The starting design is a nanobody of 112 residues, modelled against a polyketide cyclase from an unclassified Mycobacterium, or possibly one domain of it. Nothing here has been assayed: structures and effects on binding are all computed.

Target: MTQIDEQRTIAAPPERVFDWLLNPENLTVSRWFRQAAWVDASGPGVGATREVRTFGFWVHEQITAYDAPRSCSYRVVDGFPPVHQNGTLTCSPSGGGTHVDWVSRYTIAARGGGKVLEVLTAPLMRLFVFRAILTGCAKALEKS

Starting nanobody: EVQLVESGGGLVQAGGSLRLSCVASGIDIEDRTMAWYRQPPGNERDWVATIMTSGPKYADSVKGRFTVSRDNAKNTLYLQMNSLEPEDTATYYCWDLFLKIWGQGTLVTVSS

Structure prediction before any mutation:
Amino acid sequence: MTQIDEQRTIAAPPERVFDWLLNPENLTVSRWFRQAAWVDASGPGVGATREVRTFGFWVHEQITAYDAPRSCSYRVVDGFPPVHQNGTLTCSPSGGGTHVDWVSRYTIAARGGGKVLEVLTAPLMRLFVFRAILTGCAKALEKS
Amino acid sequence: EVQLVESGGGLVQAGGSLRLSCVASGIDIEDRTMAWYRQPPGNERDWVATIMTSGPKYADSVKGRFTVSRDNAKNTLYLQMNSLEPEDTATYYCWDLFLKIWGQGTLVTVSS
């Protein structure tokens, strides 16, 4: 199992940071993601499911724990290609702003060298997905 | 131009059934995530059901009574509505999740 830990302090209140990160349309600040949306009308909350698409691939992520504005956990419940993934996003007050801690865990099937693929993809996902999203959040919220 | 055209609405007595259709043009509906919404008179649009590659998802109020499906050969999305109640009275809309386009709607009236 591969774990990605990405952290950032953002100069904005935790409520604003958390809401921004939970809006699936904001995921597309990462060029990795083409489209993302909630598949039901309920928005964020336990049981809510979002569809996230990349170039020809897609995942459905379901919220498994939701404690706004402090934390949210999710897991992949379906997708192509198949992957076991879950994550937790934590927002805590920090010096008038918000410290964000984003932990993601994933496994690529071991047949045919899945662990090698995990090692090779982890730095790319950390940079182009998690860090890009947190940087986009900071840029969007700190200039207000 | 992409268009979604709903049909099949009408007046039905409580306990009855209707099947709604949404014919798509300008896109192929295969493997697309599409949804049904409804707008009761004087109220906001409510989510009813979504069909995804992984299968359907339903609002709690319609679970067990409504079934969403599609026929790729006819490029048509369906909503089978059984055990209709007066509270199901609404204009029903077809929706494409990522194009964010609506159909014109079809009115369903369920009489007591």

Numbering is sequential along each chain, not by an antibody scheme. The nanobody lies across several target strands and an adjoining loop. Its CDR3 covers target Q35 to V39 and reaches the helical E25, while framework Y37 and W47 rest on the loop around target A41. CDR2 stretches from target V39 to W58, H60 and D78, and CDR1 touches target E51. Each candidate is compared with the baseline, the best design so far.

## L97W

Binder L97, in CDR3, lies against target A37 and V39. L97W is predicted to leave the hold on the target far looser. No reliable pose emerges, perhaps because the indole cannot fit against this strand.

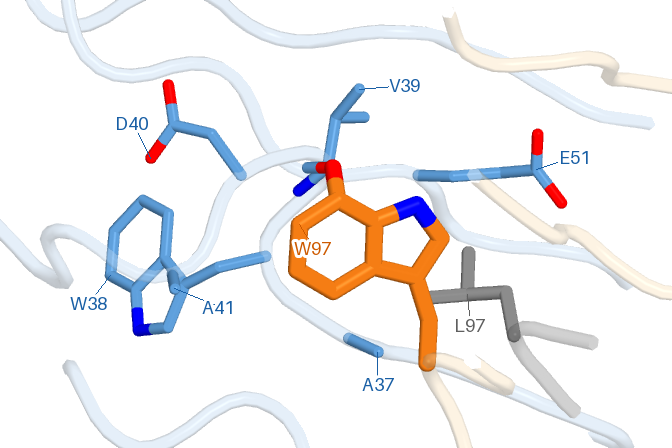
L97W beside target A37, W38 and V39, with the old side chain gray, the new one orange and target residues blue. In every panel, a dashed line is a polar contact in that particular model; the text goes by what most predictions agree on, which may be fewer bonds.

## T50R/F98Q

Binder T50 rests on target V39 and hydrogen-bonds to its backbone; F98 covers target Q35, A36, A37 and E51. With T50R/F98Q, the nanobody may well bind far less avidly. The model cannot place it with confidence. Crowding by arginine or loss of the aromatic ring could be responsible.

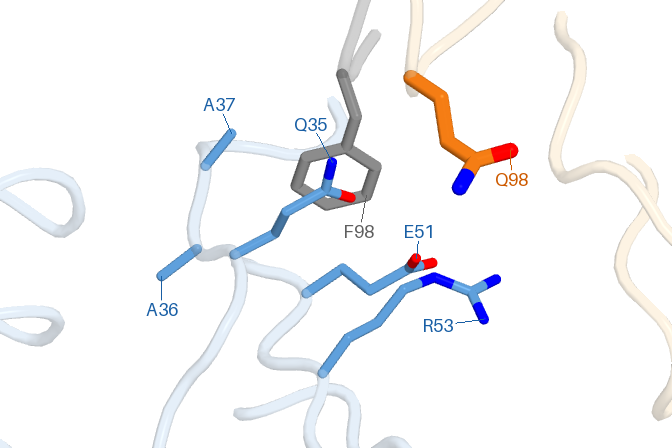
F98Q with target Q35, A36, A37 and E51.

## M52V/T53F

In CDR2, M52 touches target V39 and H60, and T53 touches target W58. Against M52V/T53F, the predicted advantage lies heavily with the baseline. The pose is uncertain: valine may lack methionine's reach, or phenylalanine may crowd W58.

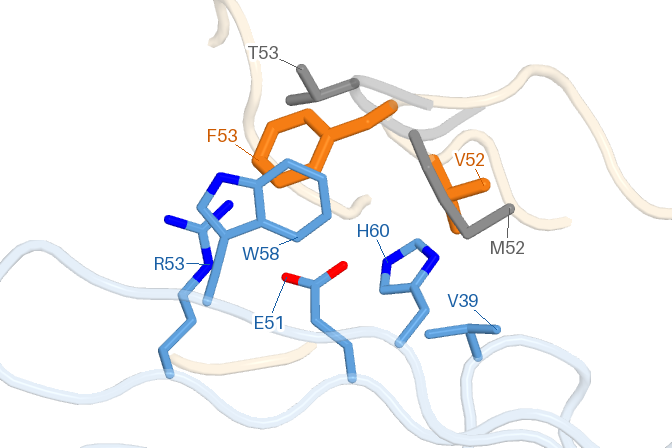
M52V/T53F with target V39, W58 and H60.

## S54N

Binder S54 hydrogen-bonds to target H60 and lies against D78. S54N yields roughly equal predicted affinity, so the baseline stands. Asparagine bonds to both residues, while binder K57 settles against target D40 but loses its bond to T49. These shifts may cancel.

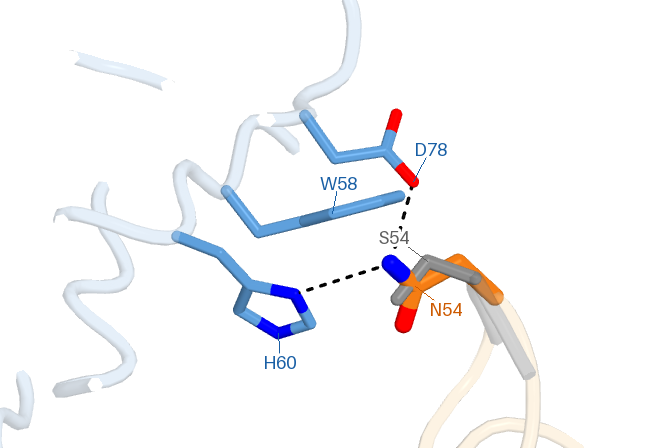
S54N with target W58, H60 and D78.

## T33M

In CDR1, T33 hydrogen-bonds to target E51. T33M leaves the modelled hold much weaker, with no dependable pose. Methionine has no hydroxyl to offer the carboxylate, and its length may also obstruct the approach.

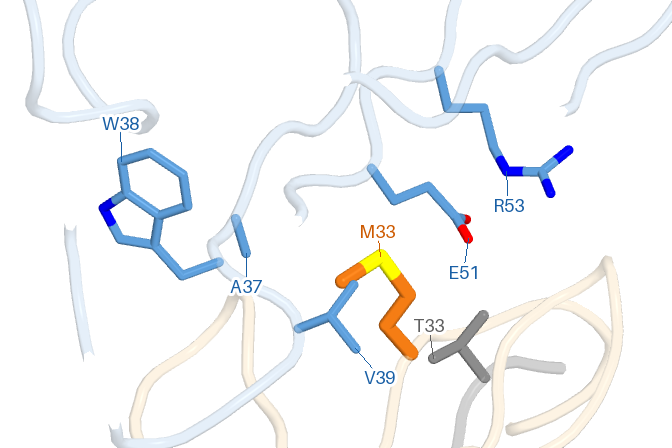
T33M with target V39, E51 and R53.

## L97V

L97V shortens the binder side chain that meets target A37 and V39. This candidate is expected to bind more avidly and becomes the baseline. Valine only grazes target A37, W38 and V39, while binder K57 now fits against target D40. A smaller residue may let the surrounding interface seat better.

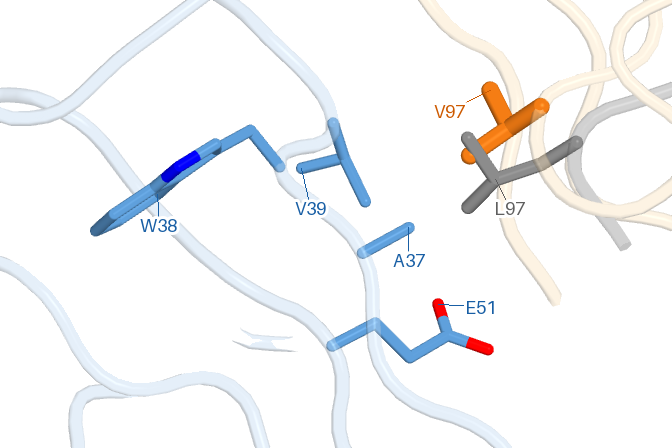
L97V with target A37, W38 and V39.

## K57N/F98N/K100N

Binder K57 pairs with target D40 and bonds to T49, F98 covers the Q35 to A37 stretch, and K100 pairs with target E25. The prediction strongly favors the baseline over K57N/F98N/K100N, which finds no settled pose. Asparagine supplies neither charge nor an aromatic surface, but the individual costs cannot be separated.

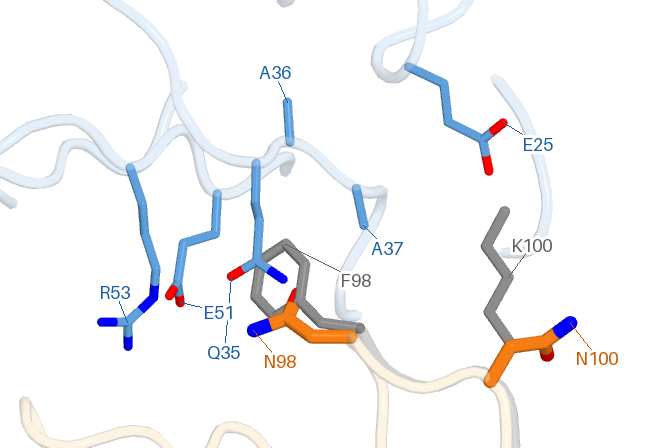
F98N and K100N near target E25, Q35 and A37, with the variant laid onto the earlier design's pose.

## S54M

In the current baseline, S54 touches target W58 and hydrogen-bonds to D78. S54M brings a loss of predicted affinity. Methionine lies against H60 and D78 without a hydrogen bond, which suggests that this site prefers a polar partner.

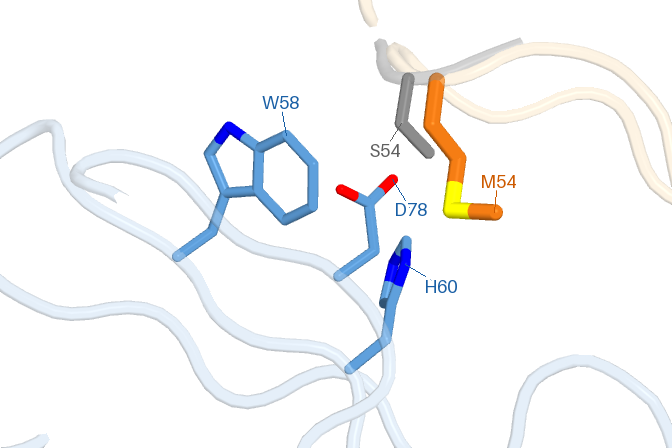
S54M with target W58, H60 and D78.

## F98G

F98G removes the binder ring covering target Q35, A36, A37 and E51. The computed hold is looser. Glycine merely brushes Q35, and binder S54 loses contact with target W58. This isolated change indicates that the ring contributes, though a pose survives without it.

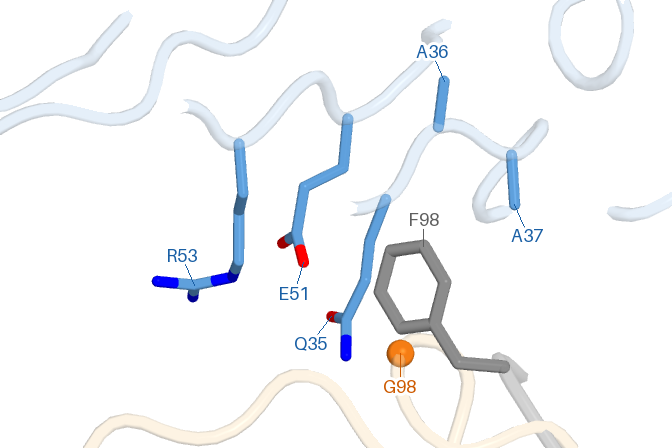
F98G with target Q35, A36, A37 and E51.

## S54I/F98N

S54I/F98N replaces both the binder's hydroxyl at target D78 and its ring over Q35 to A37. The nanobody is expected to bind far less avidly, and its placement is unresolved. The penalties suggested by S54M and F98G may be compounding here.

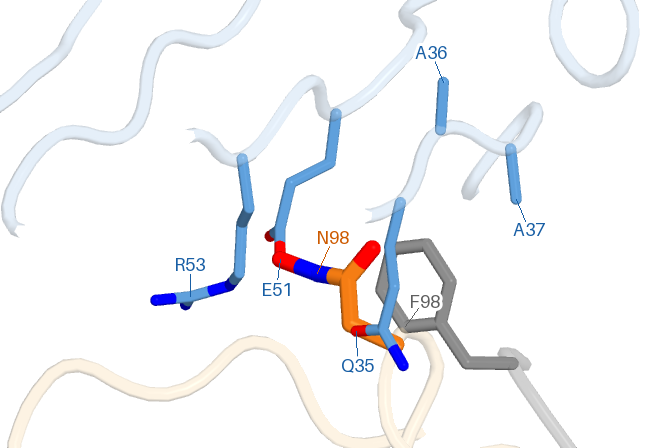
F98N with target Q35, A36, A37 and E51.

## R32S/S54R

Binder R32 has no lasting target contact, while S54 meets target W58 and D78. R32S/S54R holds a large predicted advantage and becomes the baseline. R54 lies against W58 and forms a salt bridge with D78, and S32 grazes target R53. Binder T33 and the D31 backbone gain hydrogen bonds to target R53, as does the T53 backbone to target E51. The new charge pair plausibly helps, and removing R32 may relieve repulsion from target R53, but neither change is tested alone.

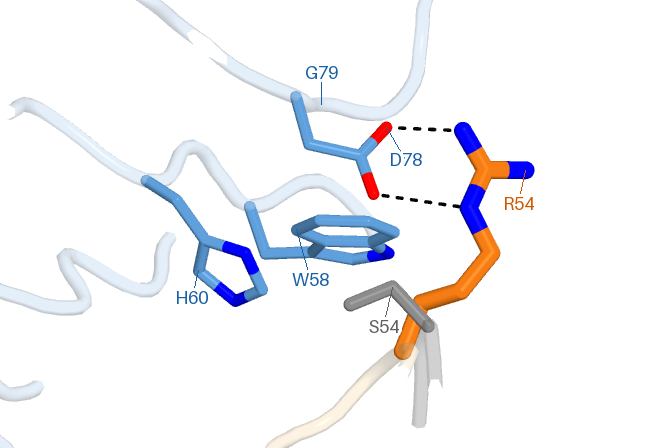
S54R with target W58, H60 and D78.

## I29V/T53V/P56T

Binder I29 and P56 make no steady contact, whereas T53 bonds to target E51 and R53 and touches W58. I29V/T53V/P56T gives a predicted affinity gain, and all three changes are carried forward. V53 keeps the backbone bond to E51 and nestles against E51 and W58, so the hydroxyl appears dispensable. V29 and T56 remain out of contact, although they could influence loop shape. The contacts do not settle which change helps.

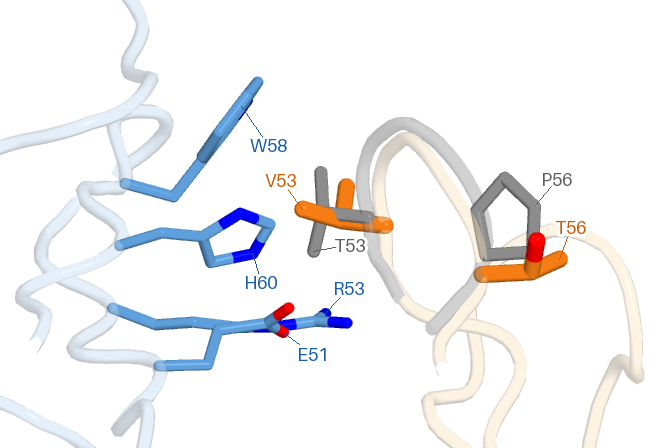
T53V and P56T with target E51, R53, W58 and H60.

## S32K/T33K/V53M

Binder S32 grazes target R53, T33 bonds to target E51 and R53, and V53 rests on target E51 and W58. S32K/T33K/V53M leaves the predicted hold far looser, without a credible pose. All three side chains lengthen, and the lysines may also repel target R53.

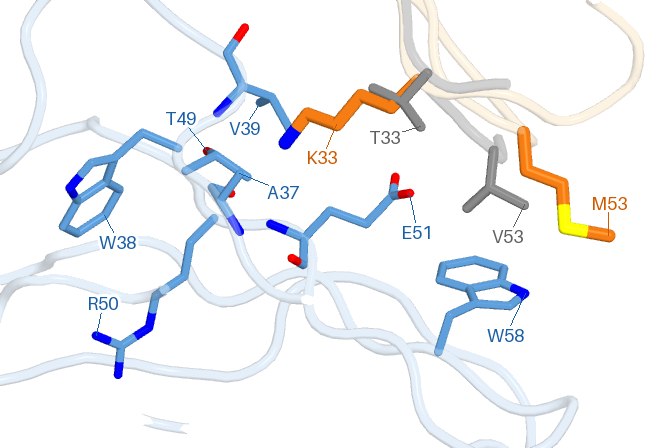
T33K and V53M near target V39, E51 and W58, with the variant laid onto the earlier design's pose.

## T33S/K100F

Binder T33 bonds to target E51 and R53, and K100 pairs with target E25. With T33S/K100F, the nanobody may well bind much less avidly. It adopts a different pose, with S33 bonding to target Q3 and D5 and F100 touching D67 and S71. Serine retains a hydroxyl, so the lost salt bridge is a tempting explanation, but threonine's methyl could matter too.

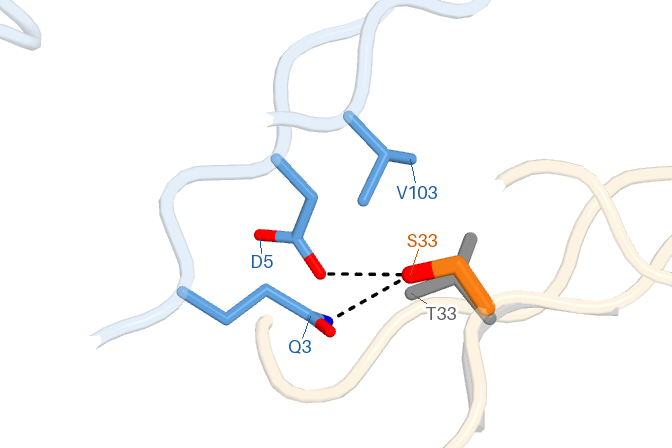
T33S with target Q3, D5 and V103, with the old binder laid onto the new pose.

## V97L

Binder V97 lightly touches target A37 and W38, and V97L restores the starting residue. The predicted advantage goes to the baseline. Leucine again presses on A37 and V39, but binder V53 loses contact with target E51. As with L97V, bulk here seems to compromise the fit elsewhere.

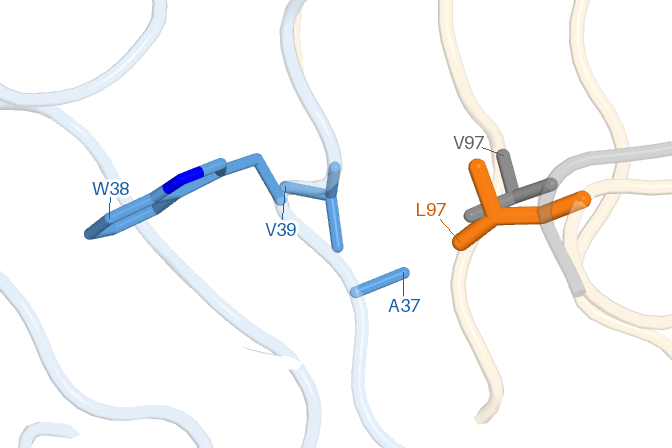
V97L with target A37, W38 and V39.

## S32R/V97M/F98V

Binder S32 and V97 make only glancing contacts, with target R53 and with A37 and W38 respectively; F98 covers target Q35 to A37, E51 and R53. S32R/V97M/F98V brings a large loss of predicted affinity and no trustworthy pose. Positive charge near target R53, length at 97 and removal of the ring could each contribute.

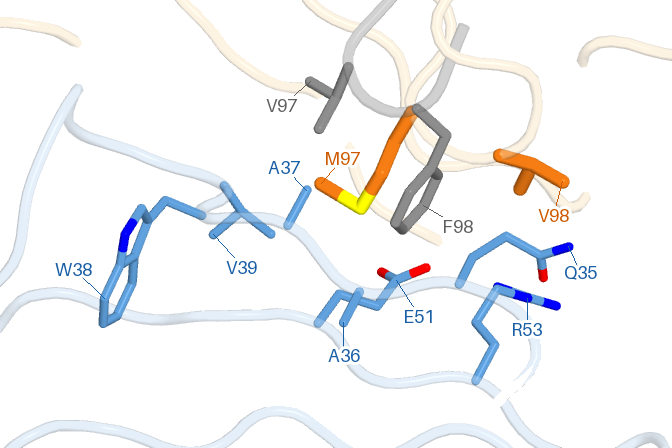
F98V and V97M with target Q35, A37, V39, E51 and R53.

## What the target asks of a binder

The best design carries I29V/R32S/T53V/S54R/P56T/L97V and is predicted to bind far better than the start, with a confidently modelled interface.

Final nanobody: EVQLVESGGGLVQAGGSLRLSCVASGIDVEDSTMAWYRQPPGNERDWVATIMVRGTKYADSVKGRFTVSRDNAKNTLYLQMNSLEPEDTATYYCWDVFLKIWGQGTLVTVSS

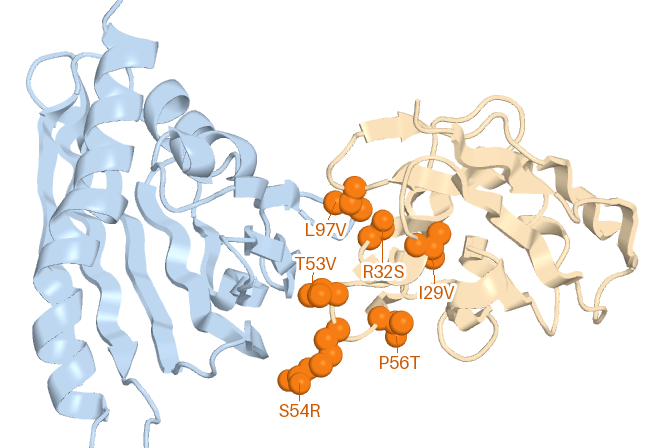
The final complex, with the target pale blue, the binder pale orange and side chains that differ from the start as orange spheres.

The predictions favor positive binder residues opposite the target's outlying acids: R54 at D78, K57 at D40 and K100 at E25, although none is isolated by a single change. Around target E51 and R53, they favor compact residues, with T33 supplying hydrogen bonds, serine at 32 and valine at 53. Along the Q35 to V39 stretch, they favor phenylalanine at binder 98 beside a small valine at 97. Binder T50 and M52 cover target V39, and Y37 and W47 hold the adjoining loop, though these framework residues are never varied.

The clearest things to avoid, according to the predictions, are leucine or tryptophan at 97, methionine at 33 or 54, and removal of the ring at 98. Combined changes also caution against positive charge at 32 and 33. Extra contact at one position is favored only when the rest of the interface can still seat.